The binder covers a surface of ADP-ribosyl-(dinitrogen reductase) hydrolase, from Pseudomonadota, made up of a helix, the long loop after it, nearby strands and turns, and the end of the chain.

The target's sequence is: MVTRHKVSEAEIHEAFASRDGGILEDTRAENRTIPPTLWFIAETFKGRLLKIVFIQDGENTIIKTAYEPNREEIRIYDKYKD

The starting 66-residue minibinder is: QERRREDEDLYSTQAESSKEVLKKSNPNPKALDKMEKGAKKYKENVSGEVGKRFSELLKLIQERQQ

Backbone model:
Amino acid sequence: MVTRHKVSEAEIHEAFASRDGGILEDTRAENRTIPPTLWFIAETFKGRLLKIVFIQDGENTIIKTAYEPNREEIRIYDKYKD
Amino acid sequence: QERRREDEDLYSTQAESSKEVLKKSNPNPKALDKMEKGAKKYKENVSGEVGKRFSELLKLIQERQQ
């Protein structure tokens, strides 16, 4: 059975639209970027849970990666999102 | 480790991105409810021009819920 690995542009837009938690920055020195790399976890409209990783350059949002998060990533997001 | 960001640009981008989703897709009622809850939450945390963008977004969501 084929598992879902690829995330569509539409799903990324839906995740941004459905986001109700905060946007986080990884402040560990080894992961620090300029501009900072940001992320959040949210659901698509059909309920697929996605981690969206992006850079915000003024009004320009640049998607770095998007994928289904693991349990640890979900736990971390829940800890810091509010 | 992790730091929550609340920059005005992020809130403004969130409002405009959500309006774009409404224009390009047909969210089901459950999705519209979630978008409404988020928009109300963000509107409470911003003011001025960004607040107006969320007020506009809320109007669009609520029109789709009719």
């Amino acid at each position: 059975m084929v598992t879902r690995h690829k995330v569509s542009e539409a799903e990324i837009h839906e995740a941004f639209a459905s986001r109700d938690g905060g946007i986080l920055e990884d402040t560990r020195a080894e992961n620090r970027t300029i501009p900072p790399t940001l992320w959040f976890i949210a659901e698509t409209f059909k309920g697929r849970l996605l981690k969206i990783v992006f850079i915000q350059d003024g009004e320009n949002t640049i998607i770095k990666t998007a994928y289904e998060p693991n349990r640890e990533e979900i736990r971390i997001y829940d800890k810091y999102k509010d | 480790q992790e730091r929550r960001r609340e920059d005005e640009d992020l809130y403004s981008t969130q409002a405009e991105s959500s309006k774009e989703v409404l224009k390009k897709s047909n969210p089901n009622p459950k999705a519209l409810d979630k978008m409404e809850k988020g928009a109300k939450k963000y509107k409470e945390n911003v003011s001025g021009e960004v607040g107006k963008r969320f007020s506009e977004l809320l109007k669009l969501i609520q029109e789709r819920q009719q």

All structures and outcomes here are computed from predicted interfaces, not measured.

At the start, the binder's N-terminal loop pairs its backbone with target Ile23, Glu25 and Thr27, while two binder helices cover the region around target Ala17, Arg19 and Phe45. Each variant is made from and compared with the working design, the best binder so far.

Binder Ser18 grazes target Ala17, and binder Ala31 rests on target Phe45. Does the S18Q, A31L variant show enhanced affinity? No, predicted affinity is greatly diminished. Gln18 hydrogen-bonds to the backbone of target Ala17 and Leu31 reaches target Ser18 and Phe45, but binder Lys34 and Met35 lose contact with those last two, respectively. The added bulk may displace its neighbours.

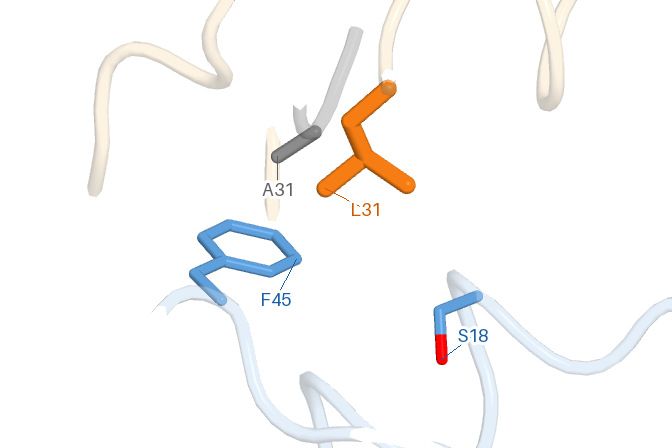
A31L beside target Ser18 and Phe45, with the old side chain gray, the new one orange and target residues blue. Dashes in these pictures mark polar contacts in a single prediction; the discussion ignores those that don't recur across predictions.

Binder Arg4 nestles among target Gly22, Leu24, Lys81 and Asp82, hydrogen-bonding to the Lys81 backbone. Does R4E retain less affinity? Yes, far less is predicted, and no reliable binding arrangement emerges. A negative charge probably sits badly beside Asp82.

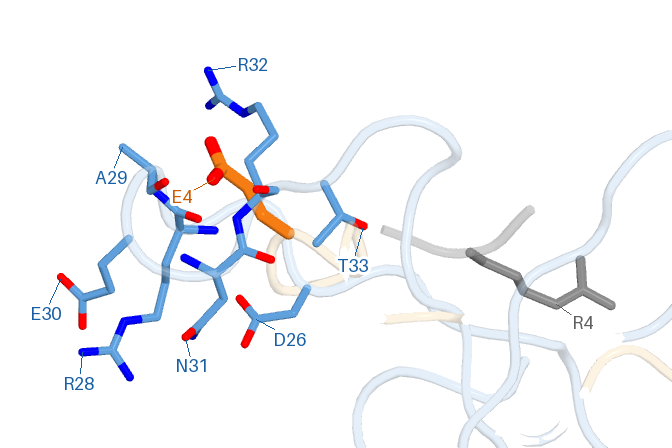
R4E with target Asp26, Arg28, Glu30 and Arg32.

Binder Val21 lies against target His13, Ala17 and Phe45, and binder Gly38 skims target Arg19 and Asp20. Would V21F and G38E, with R4K in the site beside target Leu24, help or hurt? They are predicted to hurt badly, leaving the binder's placement uncertain. Phenylalanine may crowd its site, or glutamate may repel Asp20, but the effects cannot be separated.

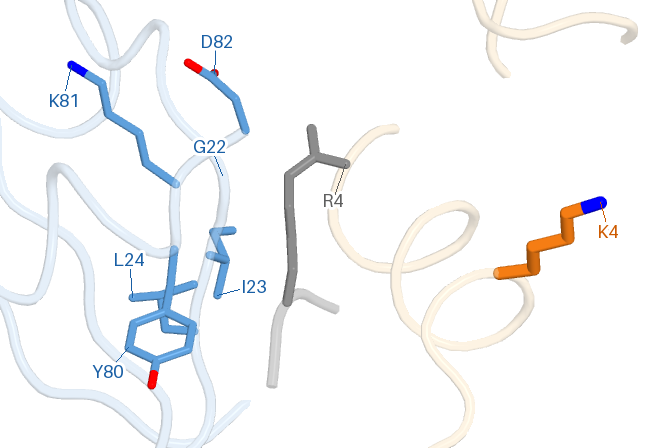
R4K with target Gly22, Leu24, Lys81 and Asp82.

Binder Glu2 touches target Asp26, Trp39 and Tyr80, binder Arg5 forms a salt bridge with target Glu25, and binder Tyr42 hydrogen-bonds to target Arg19, Asp20 and Gly21. Does the E2M, R5M, Y42D variant bind less or more avidly? Much less avidly in the prediction, with no dependable fit. Losing several polar contacts together is a plausible cause.

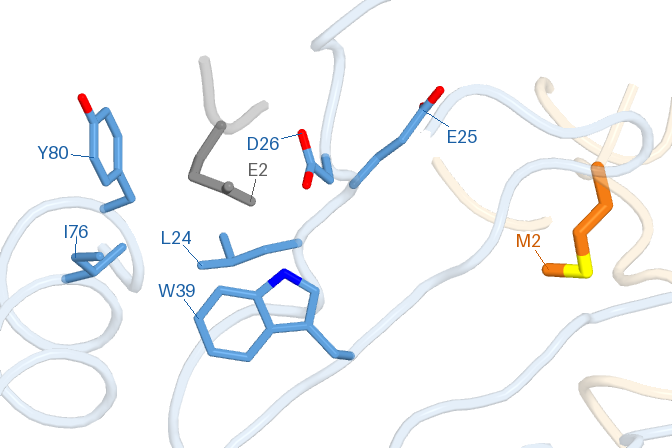
E2M with target Asp26, Trp39 and Tyr80.

Binder Arg3 holds target Glu25 by backbone pairing and a salt bridge, while binder Arg4 occupies the site beside target Leu24. Would the R3P, R4I variant bind less well? No, it is predicted to bind better, and becomes the working design. The loop slips by one residue: Pro3 now sits among target Gly22, Leu24, Lys81 and Asp82, while Ile4 pairs with the backbone of target Ile23 and touches Ile23 and Leu38. Binder Gln1 moves from target Thr27 to Glu25 and Tyr80, and binder Glu2 escapes the like charge of target Asp26. Nonpolar packing and reduced repulsion may both contribute.

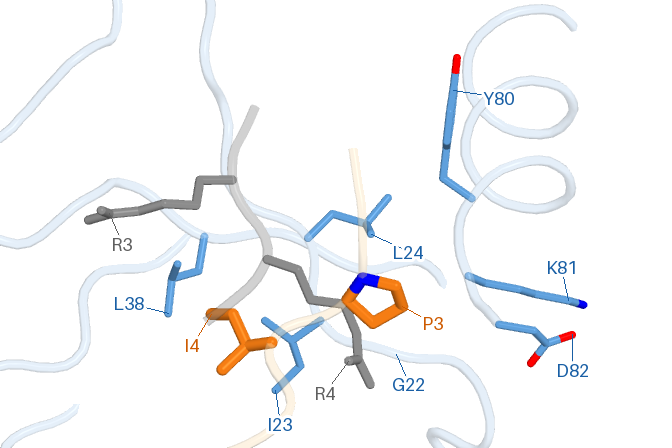
R3P and R4I with target Gly22, Ile23, Leu24, Leu38, Lys81 and Asp82.

Binder Leu10 contacts target Ile23, Phe54 and Gln56, binder Ser18 brushes target Ala17, and binder Ser25 has no steady partner. Do L10V, S18W and S25W confer improved recognition? No, predicted recognition worsens sharply, and the binder finds no clear position. Valine may be too short, or the tryptophans too bulky.

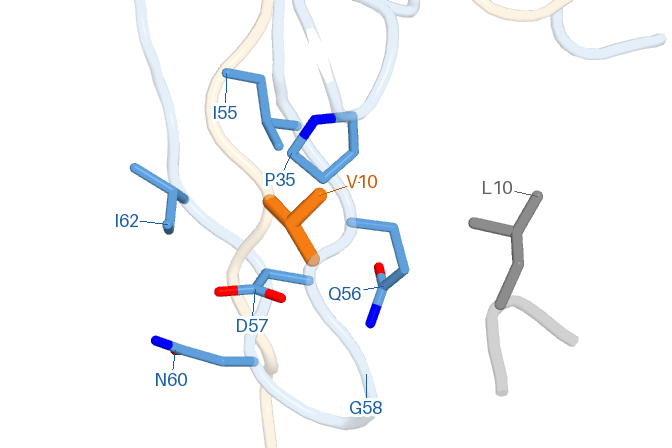
L10V with target Ile55, Gln56 and Asp57.

Binder Tyr42 hydrogen-bonds to target Arg19. Does Y42Q enhance affinity? No, computed affinity falls steeply, and the complex is poorly defined. Glutamine can also form hydrogen bonds, so the ring's reach and rigidity probably matter.

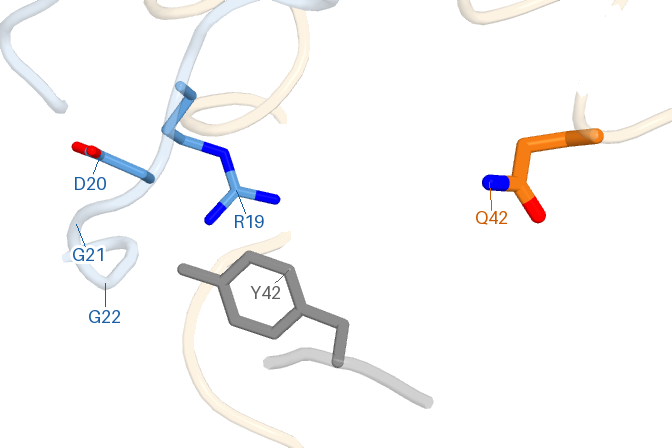
Y42Q with target Arg19, Asp20 and Gly21.

Binder Ala31 offers target Phe45 only a methyl group. Does A31V retain less affinity? No, it is predicted to hold more, and is carried forward. Val31 still meets Phe45, which now also touches binder Leu22 and pairs with the backbone of binder Asn28. Binder Ser25 gains a hydrogen bond to target Glu14, although binder Leu10 and Lys34 lose some packing. A modestly larger nonpolar group seems to seat this end of the binder better around the ring.

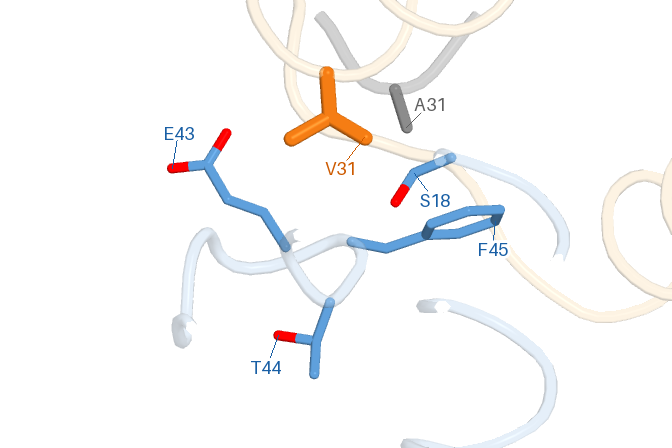
A31V with target Ser18, Glu43 and Phe45.

Binder Asn28 hydrogen-bonds to the backbone of target Phe45 through both backbone and side chain, while binder Lys30 makes no lasting contact. Would N28L with K30R help or hurt? The pair hurts predicted binding greatly and yields no trustworthy arrangement. Leucine's inability to replace the side-chain bond may be responsible.

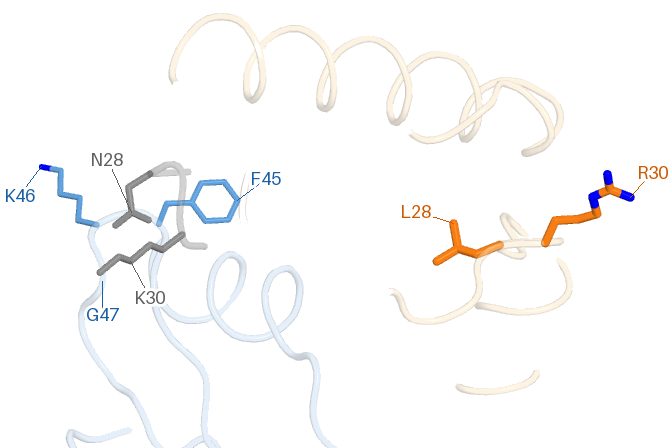
N28L and K30R with target Phe45, Lys46 and Gly47.

Binder Gln1 contacts target Glu25 and Tyr80, while binder Leu22 and Tyr42 meet target Phe45 and Arg19, respectively. Does the Q1N, L22F, Y42M variant bind less or more avidly? It is expected to bind far less avidly, and its placement is unresolved. Losing the tyrosine could suffice, as Y42Q suggests, though the other substitutions may contribute.

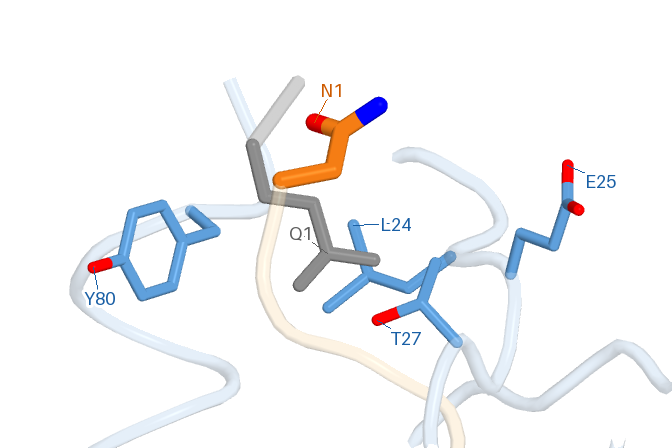
Q1N with target Glu25, Thr27 and Tyr80.

Binder Glu2 grazes target Leu24, binder Pro3 fills the adjoining site, and binder Leu10 leans on target Gln56. Would the E2D, P3A, L10I variant bind less well? No, about as well by prediction, and the working design stays. Asp2 still grazes Leu24, Ala3 keeps only target Gly22, and Ile10 adds target Ile23. The lost and gained packing may cancel.

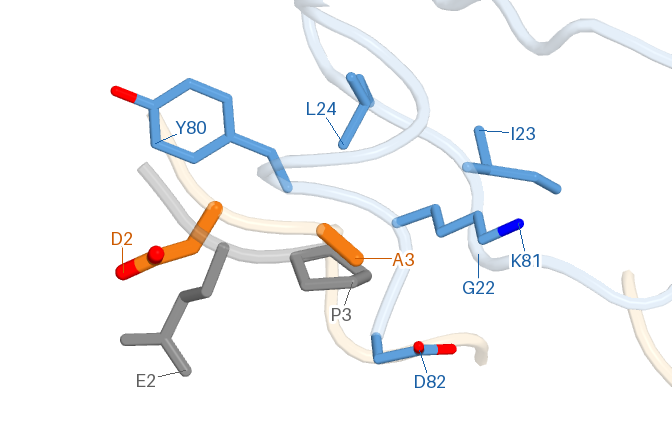
P3A and E2D with target Gly22, Leu24, Lys81 and Asp82.

Binder Pro3 sits beside target Leu24, binder Gln14 hydrogen-bonds to target Phe16 and Arg19, and binder Val21 touches target His13, Glu14, Ala17 and Phe45. Do P3Q, Q14Y and V21I improve recognition? No, modelled recognition is far worse. The binder docks differently, with Gln3 free, Tyr14 on target Ala17 and Phe45, and Ile21 on Phe45 alone. Losing the Gln14 bonds may help unseat it.

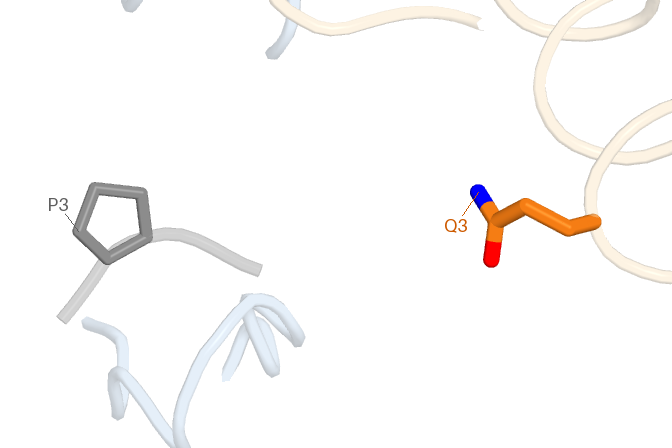
P3Q, with no target residue near enough to be drawn.

Binder Leu10 rests on target Gln56, and binder Glu20 has no regular partner. Does the L10M, E20N variant show enhanced affinity? No, predicted affinity is comparable, and neither substitution is adopted. Met10 just brushes target Ile23 and Asn20 remains free. Binder Gln1 trades target Glu25 for Trp39, and binder Pro3 loses some packing, apparently at little net cost.

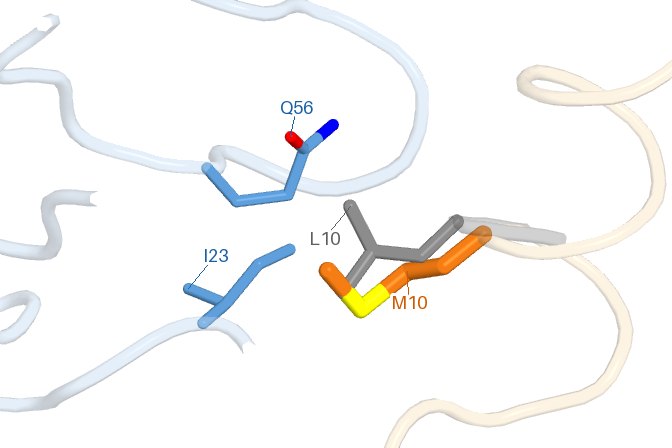
L10M with target Ile23 and Gln56.

Does N28L alone, replacing the binder asparagine bonded to the backbone of target Phe45, retain less affinity? Yes, much less is predicted, with no settled fit. This substitution is therefore damaging without K30R, probably because the amide's hydrogen bond anchors the binder's loop.

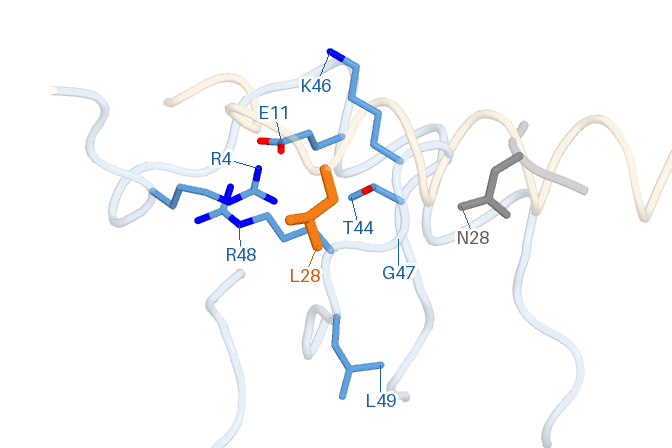
N28L with target Thr44, Lys46 and Gly47.

Binder Pro27 and Val31 both touch target Phe45, and binder Tyr42 lies against and hydrogen-bonds to target Arg19. Would P27A, V31T and Y42W help or hurt? They hurt severely in the model, which cannot place the binder reliably. Less nonpolar surface around Phe45 and the missing tyrosine hydroxyl are both possible causes.

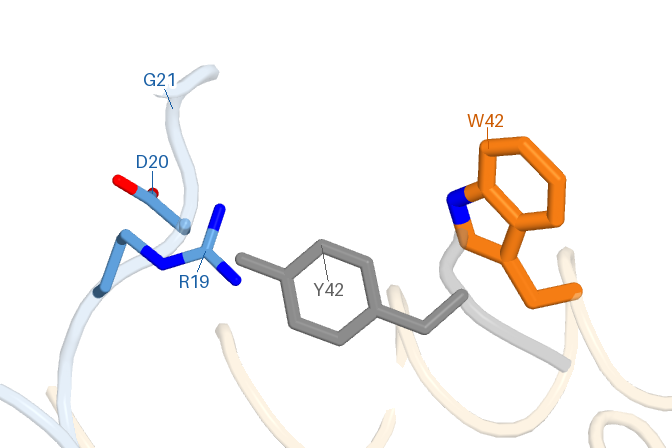
Y42W with target Arg19, Asp20 and Gly21.

Binder Gln1 hydrogen-bonds to target Glu25, and binder Gln14 to target Phe16 and Arg19, while binder Lys37 forms a salt bridge with target Asp20. Does the Q1T, Q14D, K37Y variant bind less or more avidly? Far less avidly, as computed, and without a convincing arrangement. Aspartate cannot donate glutamine's hydrogen bond and tyrosine lacks lysine's charge, which may weaken the hold on this loop.

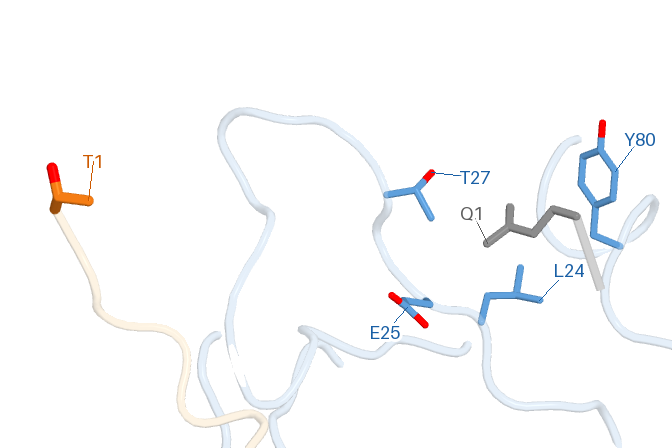
Q1T with target Glu25, Thr27 and Tyr80.

Binder Leu10 touches target Gln56, binder Lys19 has no steady contact, and binder Met35 spans target Ala17, Ser18 and Phe45. Would the L10M, K19Y, M35V variant bind less well? No, it is predicted to bind better, and is kept. Met10 stays on Gln56, Tyr19 remains free, and Val35 retains Ala17 and Ser18. Binder Asp9 gains contact with target Glu59 despite their like charges, while binder Val21 and Lys34 lose some packing. These contacts do not explain the gain.

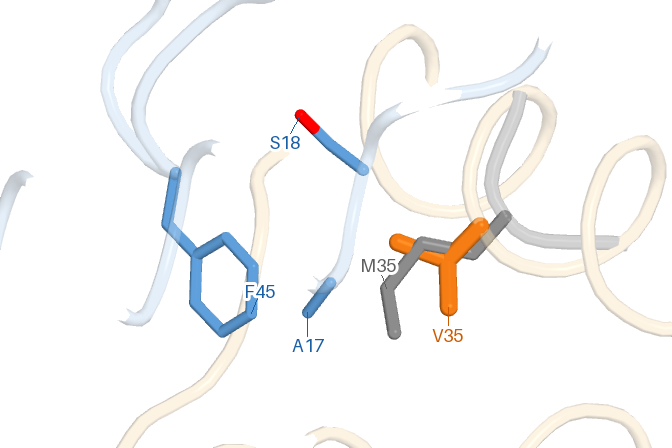
M35V with target Ala17, Ser18 and Phe45.

The best design carries R3P, R4I, L10M, K19Y, A31V and M35V, and is predicted to bind far better than the start, with a confidently modelled interface. Its sequence is: QEPIREDEDMYSTQAESSYEVLKKSNPNPKVLDKVEKGAKKYKENVSGEVGKRFSELLKLIQERQQ

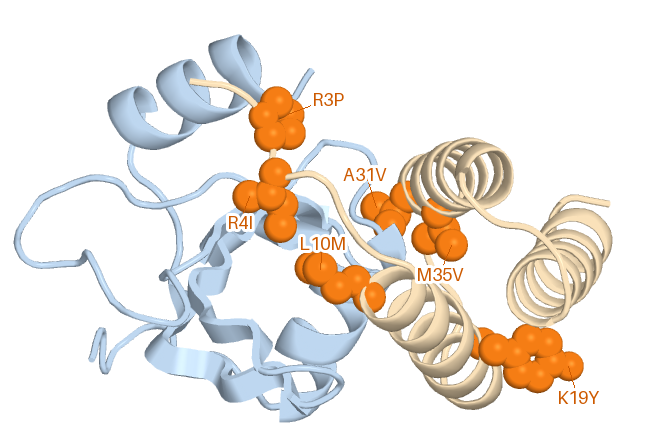
The final complex, with the target pale blue, the binder pale orange and side chains that differ from the start as orange spheres.

What does this target want from a binder? The predictions favor nonpolar side chains around target Phe45, supplied by binder Val21, Leu22, Pro27 and Val31, with binder Asn28 bonding to the backbone there. Target Arg19 and Asp20 suit polar partners: binder Gln14, Lys37, Lys41 and especially Tyr42. Along target Ile23 and Leu24, the favored pairing is a compact residue at binder position 3 followed by isoleucine. Binder position 10 appears to accept leucine, isoleucine or methionine.

The predictions argue against replacing binder Asn28 or Tyr42, and against putting an acid in the site beside target Asp82. Less certainly, since those substitutions come in groups, they also disfavor replacing binder Gln14, enlarging binder Ser18 or Val21, or going beyond valine's size at position 31.